# A minibinder against a Cafeteria roenbergensis UBC core domain-containing protein

The binder covered a surface of the target, a UBC core domain-containing protein from Cafeteria roenbergensis, where several loops met stretches of helix. Phenylalanine, proline and valine side chains offered nonpolar contact there, among charged residues that were mostly basic. All structures and binding outcomes below were computed predictions, not laboratory measurements.

Target sequence: MAAATSGTGFDRAGALRRQANEPKQWSKPAFASATGGCTVELGTNAAGEPDVLQPTLLVPGAETYSIGGDVRPSPWAGRSFRVKVQLHESYPFKGPETGDIVFVDVPFHPNVMPDGSLCCDGLDWKPVKGLKHIAQFVQEALSQPSKDHFINADAGKLLGEDLAAFETKARTGDKRA

Starting 70-residue minibinder: GYTQEDLNNGVEDMIDVLKKRLEKDDKEKLRKTLKEVREDYEDIKDETENKELQRELRKYMRMAEEKLRQ

A model of the two together, with the target as the first chain:
Amino acid sequence: MAAATSGTGFDRAGALRRQANEPKQWSKPAFASATGGCTVELGTNAAGEPDVLQPTLLVPGAETYSIGGDVRPSPWAGRSFRVKVQLHESYPFKGPETGDIVFVDVPFHPNVMPDGSLCCDGLDWKPVKGLKHIAQFVQEALSQPSKDHFINADAGKLLGEDLAAFETKARTGDKRA
Amino acid sequence: GYTQEDLNNGVEDMIDVLKKRLEKDDKEKLRKTLKEVREDYEDIKDETENKELQRELRKYMRMAEEKLRQ
């Protein structure tokens, strides 16, 4: 097997500085204010210990969303969504990739796969970004569904063909407890 | 958008990793780190306002450059 070679010069020492310090900010009011009310719970590693590389976001649905340039009442308003985020061991020097941002409470949404995976094409990761920018990206995805990233064919089709039916289904959810 | 706090934390990360590489005797890792720091700083240098931190980062970048020439 060929060994994969990283192109970065960073080691875990620099990543560990951020990973030790940034989580202290996740419970502060400024985090919620910057992220439209998101809160953070830590996941656990394989040994069952808290893991700062596995935060779960609790993301409130915005009151409105944008469809085709129109602003409408959001079908997700008044709800909150748990979103698991897997951070790379070299965080923040490497950001989330496909499969790293996953809704546990899965919305019926054109940019969210039925398994909960969020399309990450618009994140444009830079090492100066942090978890709050990931949270903002998730909220933006909910409030601005993008036709360029319709990865859920059923949701995208219904949105395009019958907006009222789409909003009814999105509001009541397609999920089962 | 980035706040100045975001930008300052990023520059402090860059300074910290360069300092740690300069304490070690591994020029190949230092070279890789310096390359990445230059690229990351270039992305944000026009947005940062804390001149003291920028000056400190450039100091460590110059130290890395000098060590790599030896």
């Amino acid at each position: 097997m060929a060994a994969a070679t990283s192109g970065t010069g960073f080691d875990r020492a620099g990543a560990l500085r951020r990973q030790a310090n940034e989580p202290k900010q996740w419970s502060k009011p400024a985090f919620a204010s910057a992220t439209g009310g998101c809160t953070v719970e830590l996941g656990t590693n394989a040994a069952g210990e808290p893991d700062v590389l596995q935060p779960t976001l609790l993301v409130p649905g915005a009151e409105t969303y944008s469809i085709g340039g129109d602003v409408r009442p959001s079908p997700w308003a008044g709800r909150s969504f748990r979103v698991k985020v897997q951070l790379h061991e070299s965080y923040p020097f490497k950001g989330p990739e496909t499969g790293d941002i996953v809704f546990v409470d899965v919305p019926f949404h054109p940019n969210v796969m039925p398994d909960g995976s969020l399309c990450c094409d618009g994140l444009d990761w830079k090492p100066v970004k942090g978890l709050k920018h990931i949270a903002q990206f998730v909220q933006e995805a909910l409030s601005q569904p993008s036709k360029d990233h319709f990865i859920n064919a059923d949701a995208g089709k219904l949105l395009g063909e019958d907006l009222a039916a789409f909003e009814t289904k999105a509001r009541t959810g397609d999920k089962r407890a | 958008g980035y706040t100045q706090e975001d930008l300052n934390n990023g520059v402090e990360d860059m300074i910290d990793v360069l300092k740690k590489r300069l304490e070690k005797d591994d020029k190949e890792k230092l070279r890789k780190t310096l390359k990445e720091v230059r690229e990351d700083y270039e992305d944000i240098k026009d947005e940062t306002e804390n001149k003291e931190l920028q000056r400190e980062l450039r100091k460590y970048m110059r130290m890395a450059e000098e060590k790599l020439r030896q």

At the start, binder Tyr2 lay against target Val128 and Lys129. Along binder helix 1, salt bridges joined Asp6 to target Lys132, Glu12 to target Arg17, Asp13 to target Arg17 and Arg18, and Arg21 to target Asp11. Binder helix 2 ran past target Thr8, Gly9 and Phe10 to target Lys126 and Pro127. All mutations were made in the binder.

## The middle of the binding face

Trial 1. In a word, the prediction for p.Gly10Ala/p.Val17Ala/p.Glu36Asn was "better" than the start. Ala10 rested against target Val128, which glycine had only grazed. The other mutations gave up contact: Val17 had packed against target Phe10 and Gly14, whereas Ala17 just brushed Ala13 and Gly14, and Asn36 traded the glutamate's packing on target Thr8 and Phe10 for a faint touch on Phe10 and Asp11. Binder Tyr2 also gained target His133. The methyl group of Ala10 may have helped by meeting a nonpolar partner and steadying the helix, but it was not tested alone. All three mutations were carried forward.

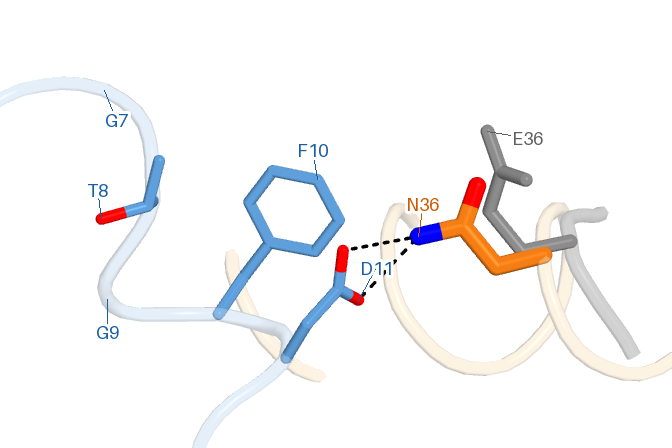
The p.Glu36Asn site with target Gly7 through Asp11, showing the old side chain in gray, the new one in orange and target residues in blue. Throughout, dashed lines are the polar contacts of just the one model drawn; only those that persist from model to model count as bonds in the text.

Trial 2. The mutations p.Ala10Val/p.Asp13Asn/p.Asp40Tyr made predicted binding far worse than in the best design so far, and were dropped. Ala10 had sat on target Val128, Asp13 had paired with target Arg17 and Arg18, and Asp40 had skimmed target Phe93 and Pro127. The variant could not be placed reliably, so its contacts were unknown. Losing a negative charge beside the arginines was one plausible cost.

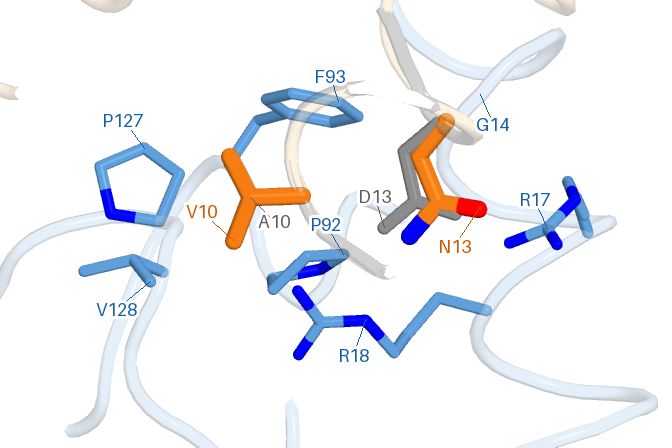
Mutations p.Asp13Asn/p.Ala10Val laid onto the earlier pose, near target Arg17, Arg18, Phe93 and Val128.

Trial 3. The p.Tyr2Gly/p.Ala17Tyr/p.Asp40Trp variant was predicted to engage the target far less strongly than the best design so far, and was set aside. No dependable complex emerged. Glycine removed the ring that had covered target Val128, Lys129 and His133, and Tyr17 may have lacked room opposite target Ala13 and Gly14. The effect of Trp40, replacing a light contact with target Phe93 and Pro127, could not be separated from theirs.

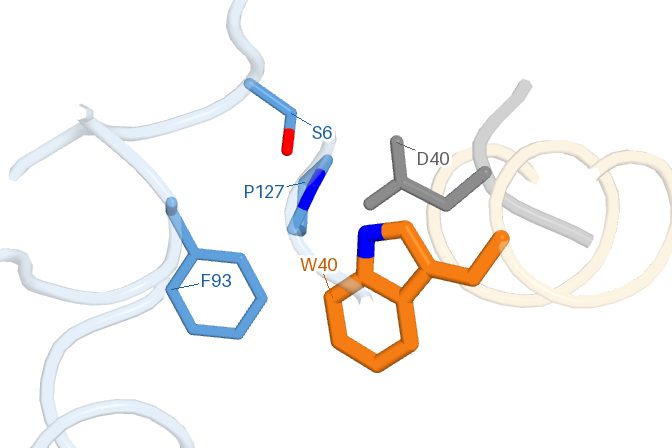
The p.Asp40Trp site with target Ser6, Phe93 and Pro127.

## The polar rim

Trial 4. With p.Asn9Asp/p.Ala10Asp/p.Arg21Ile, the design was expected to be a far poorer binder than the best design so far, and was not kept. Asn9 had hydrogen-bonded to target Arg17, and Arg21 had just reached target Asp11. The new arrangement was uncertain, but a carboxylate in place of Ala10 seemed a poor partner for nonpolar target Val128.

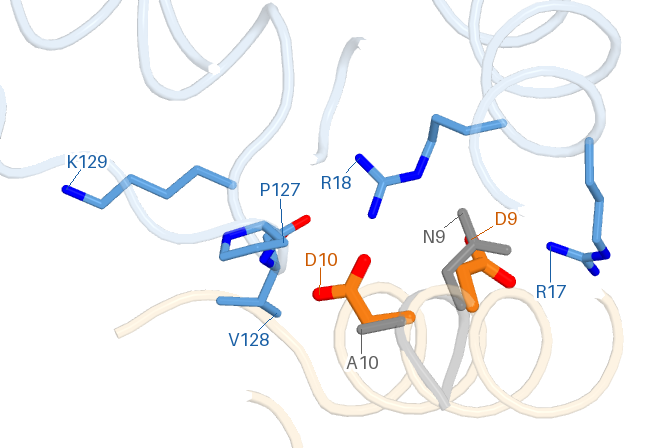
Mutations p.Ala10Asp/p.Asn9Asp laid onto the earlier pose, near target Arg17, Arg18 and Val128.

Trial 5. With p.Asn9Tyr/p.Lys20Ile/p.Arg21Lys in place, modelled binding was far worse, and the best design so far stood. The mutations altered residues that had met target Arg17, Ala13 and Asp11, respectively. Tyrosine may have been unable to reproduce the hydrogen bond of Asn9, although no trustworthy structure was available to check this.

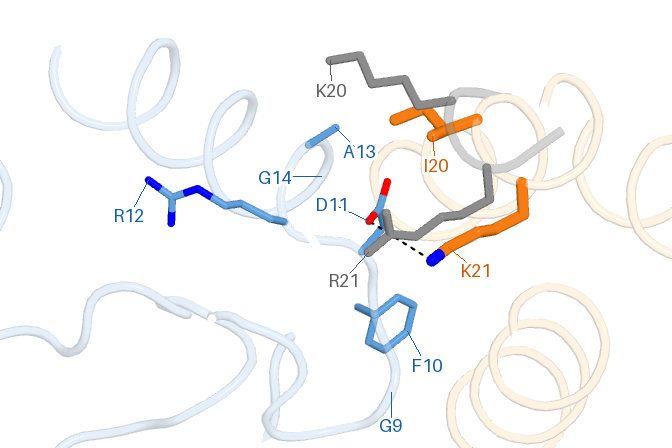
The p.Arg21Lys/p.Lys20Ile sites with target Gly9 through Gly14.

Trial 6. As a variant of the best design so far, p.Thr3Glu/p.Asp6Trp/p.Asp13Ala was a far weaker predicted binder and was discarded. Its position on the target was unresolved. Thr3 had only grazed target Lys132, but Asp6 had formed a salt bridge with that lysine, as had Asp13 with target Arg17 and Arg18. Neither tryptophan nor alanine could supply that charge pairing, which probably contributed.

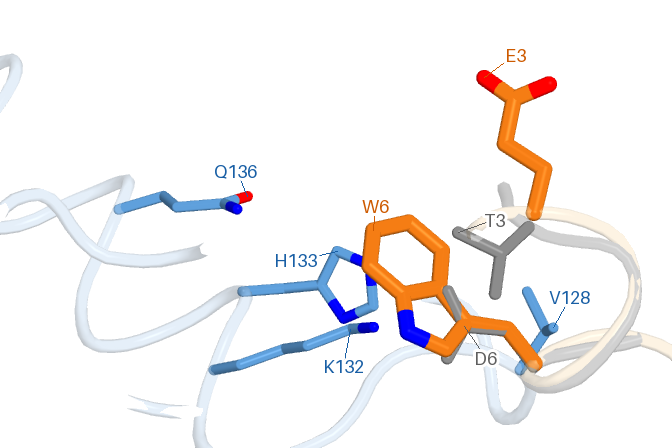
Mutations p.Asp6Trp/p.Thr3Glu laid onto the earlier pose, near target Val128, Lys132, His133 and Gln136.

Trial 7. For p.Tyr2Asp/p.Asp16Pro/p.Asp40Asn, the computed verdict was "far worse", leaving the best design so far unchanged. No credible binding mode was found. Asp2 lacked the ring that had lain on target Val128, Lys129 and His133. Proline, which has no backbone amide hydrogen, may have distorted helix 1 where Asp16 had leaned on target Arg17. Asn40 replaced only a marginal contact with target Phe93 and Pro127.

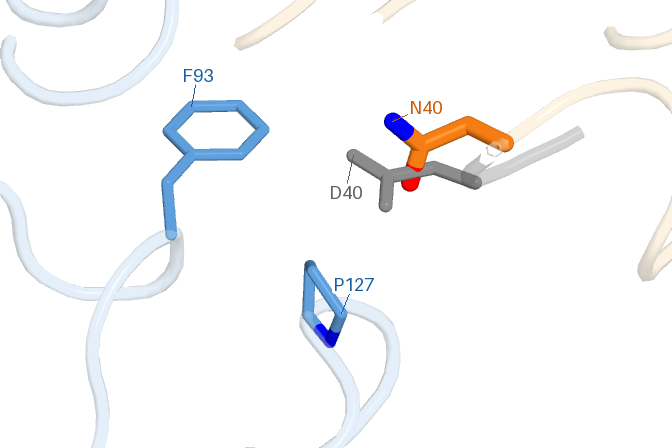
Mutation p.Asp40Asn laid onto the earlier pose, near target Phe93 and Pro127.

Trial 8. Introducing p.Glu12His/p.Arg21Asn/p.Asn36Arg made modelled binding far worse than in the best design so far, so none was retained. The variant had no settled placement. Histidine removed the acid that had paired with target Arg17, while Arg36, where asparagine had brushed target Phe10 and Asp11, brought positive charge toward a largely basic site. Either could have hurt, as could shortening Arg21 near target Asp11.

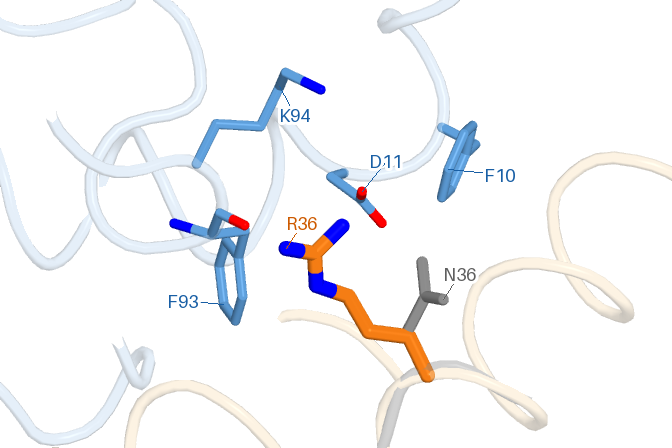
Mutation p.Asn36Arg laid onto the earlier pose, near target Phe10, Asp11, Phe93 and Lys94.

Trial 9. The p.Glu12Gln/p.Asn36Lys/p.Met61Ile variant engaged the target far less strongly in the prediction than the best design so far, and was dropped. Again the geometry was uncertain, and again the acid facing target Arg17 was lost while binder position 36 became basic, suggesting a shared electrostatic penalty. Met61, in binder helix 3, had made no lasting target contact, so any effect there was probably indirect.

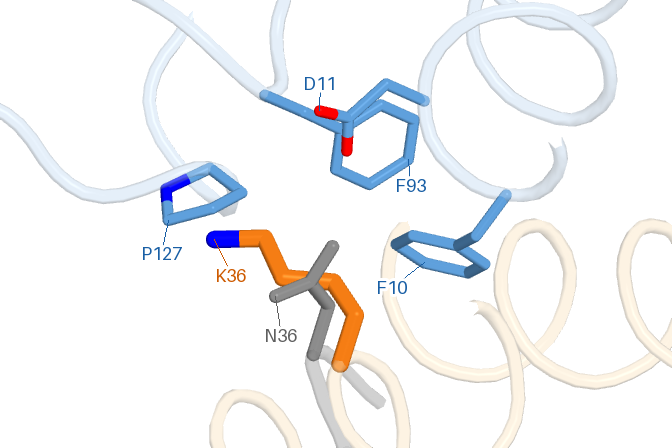
The p.Asn36Lys site with target Phe10, Asp11, Phe93 and Pro127.

## The flanks of helices 1 and 2

Trial 10. The p.Asp6Val/p.Lys29Trp/p.Lys32Leu design was expected to bind far more poorly than the best design so far, and was not pursued. It yielded no reliable complex. Neither binder lysine had held a consistent target contact, so the clearest loss was the salt bridge from Asp6 to target Lys132. Exposed hydrophobic side chains may have added to the cost.

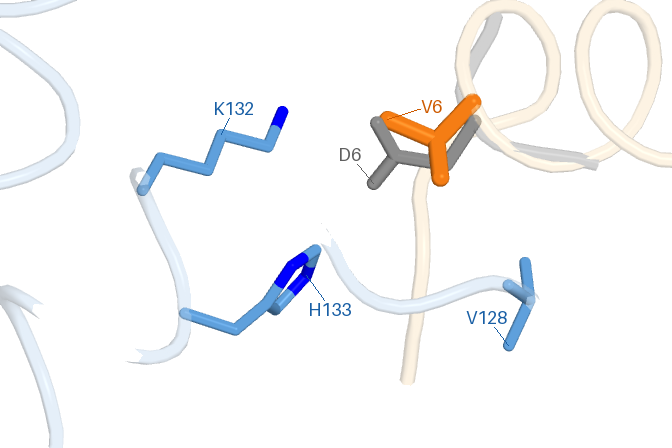
Mutation p.Asp6Val laid onto the earlier pose, near target Val128, Lys132 and His133.

Trial 11. With p.Ala10Gln/p.Glu12Val/p.Lys32Met in place, predicted binding fell far below that of the best design so far, which was kept. The new contacts could not be read. Glutamine may have been too long and polar for the spot where Ala10 met target Val128, and Val12 could not form the glutamate's salt bridge with target Arg17. Lys32 had no regular partner to lose.

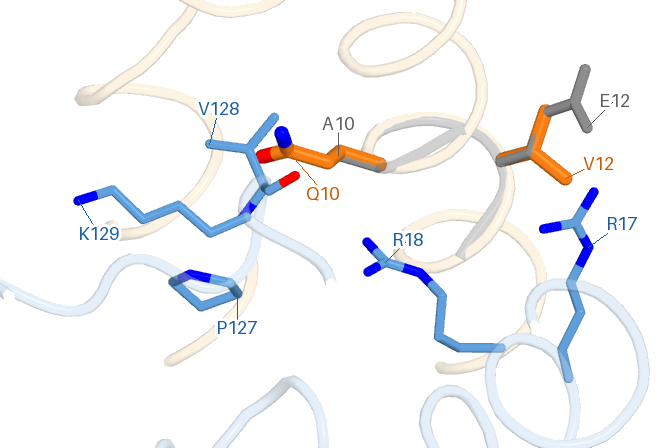
Mutations p.Ala10Gln/p.Glu12Val laid onto the earlier pose, near target Arg17, Arg18 and Val128.

Trial 12. As a variant of the best design so far, p.Leu7Met/p.Lys20Tyr/p.Arg21Lys was computed to be a far weaker binder and was discarded. Met7 grazed target Val128 as leucine had, and Tyr20 took over the lysine's packing on target Ala13. Lys21 turned a faint contact with target Asp11 into a salt bridge. Binder Asp16 also gained a salt bridge with target Arg17, and binder Ala17 came against target Asp11. These apparent gains did not explain the result.

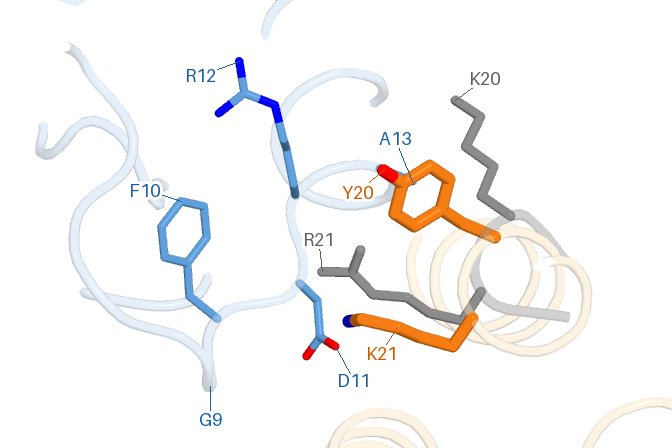
The p.Arg21Lys/p.Lys20Tyr sites with target Gly9 through Ala13.

## Opposite the target's loops

Trial 13. Summed up briefly, the prediction for p.Tyr2Phe/p.Lys20Met/p.Asp43Asn was "far worse", and the best design so far remained. Phe2 retained an aromatic ring where tyrosine had met target Val128, Lys129 and His133, Met20 replaced a lysine resting on target Ala13, and Asp43 had lacked a stable partner. With no convincing placement for the variant, the large effect of these modest changes went unexplained.

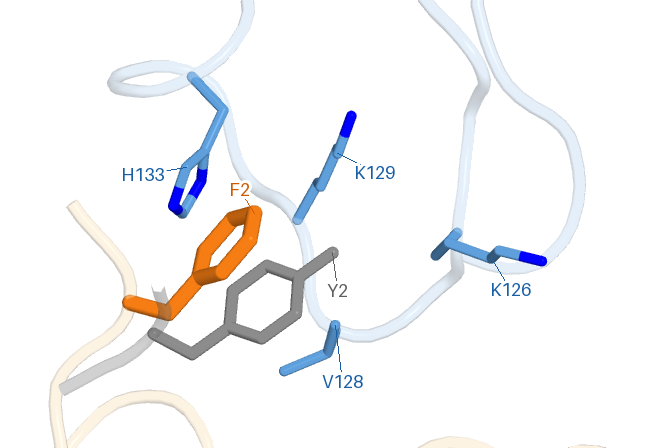
Mutation p.Tyr2Phe laid onto the earlier pose, near target Lys126, Val128, Lys129 and His133.

Trial 14. The mutations p.Glu12Ile/p.Arg21Leu/p.Lys32Trp made expected binding far worse than in the best design so far, and were dropped. The complex was too uncertain to interpret. Hydrophobic residues replaced the charges facing target Arg17 and Asp11, plausibly a poor match for both, while Trp32 replaced a lysine that had no persistent contact.

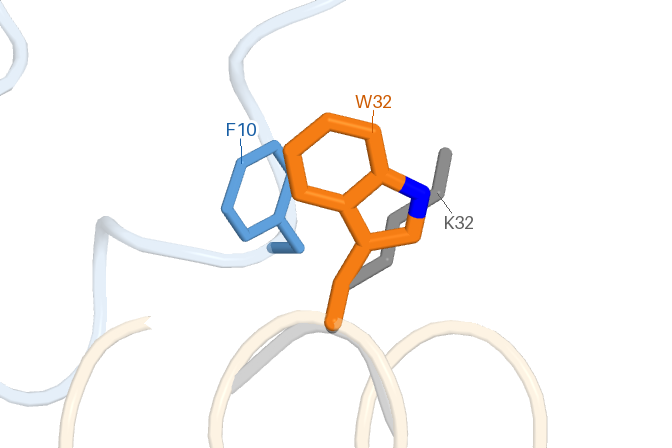
Mutation p.Lys32Trp laid onto the earlier pose, near target Phe10.

Trial 15. The p.Thr33Val/p.Val37Ile/p.Asp40Trp variant was predicted to engage the target far more strongly than the best design so far, and replaced it. Thr33 and Val37 had made no steady contact in the preceding design. Now Val33 packed against target Gly9 and Phe10, and Ile37 reached the same phenylalanine. Trp40 lay against target Phe10, Phe93 and Pro127, where aspartate had only skimmed the latter two. Binder Asp13 gained packing on target Phe93, and binder Ala17 on target Phe10 and Gly14, while binder Ile44 lost target Val128. Successive turns of helix 2 apparently formed a nonpolar strip suited to the target's rings. No single mutation could take the credit, and Trp40 had not been enough alongside different mutations in trial 3.

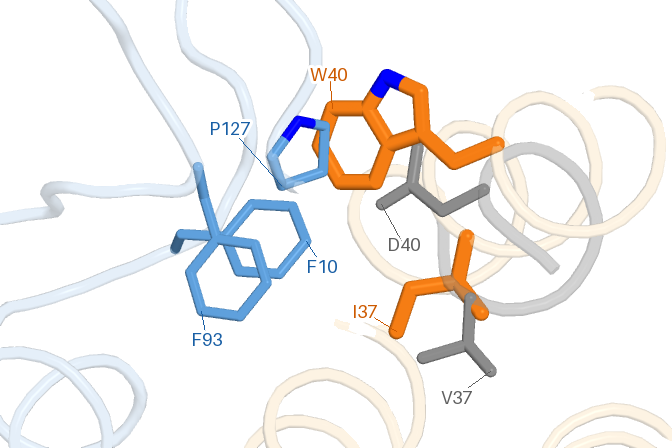
The p.Asp40Trp/p.Val37Ile sites with target Phe10, Phe93 and Pro127.

## The interface as a whole

The overall best design came from trial 15. It carried p.Gly10Ala/p.Val17Ala/p.Thr33Val/p.Glu36Asn/p.Val37Ile/p.Asp40Trp and was predicted to bind far better than the start, with a confidently modelled interface.

Final sequence: GYTQEDLNNAVEDMIDALKKRLEKDDKEKLRKVLKNIREWYEDIKDETENKELQRELRKYMRMAEEKLRQ

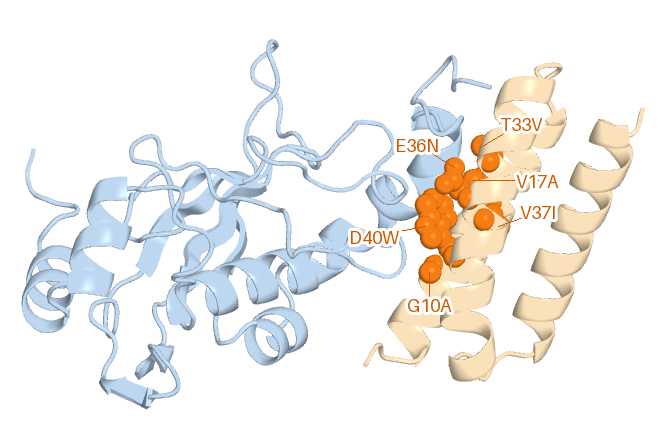
The whole final complex, with the target in pale blue, the binder in pale orange and side chains that differ from the start as orange spheres.

The predictions favored a nonpolar center, with binder Val33, Ile37 and Trp40 gathered around target Phe10 and the tryptophan extending to target Phe93 and Pro127. Small side chains suited helix 1, with Ala10 on target Val128 and Ala17 on target Phe10, Gly14 and Phe93, while binder Tyr2 covered target Val128, Lys129 and His133. Around this center they favored complementary charges: binder Asp6 for target Lys132, Glu12 and Asp13 for the target's Arg17 and Arg18 patch, Asp43 for target Lys126, and Arg21 for target Asp11.

They disfavored variants that removed the acids at binder positions 6, 12 or 13, replaced Tyr2 or Arg21, enlarged Ala10 or Ala17, made position 36 basic, or put proline in helix 1. Because every trial combined mutations, these preferences were inferred from groups of changes and were not established for any residue alone.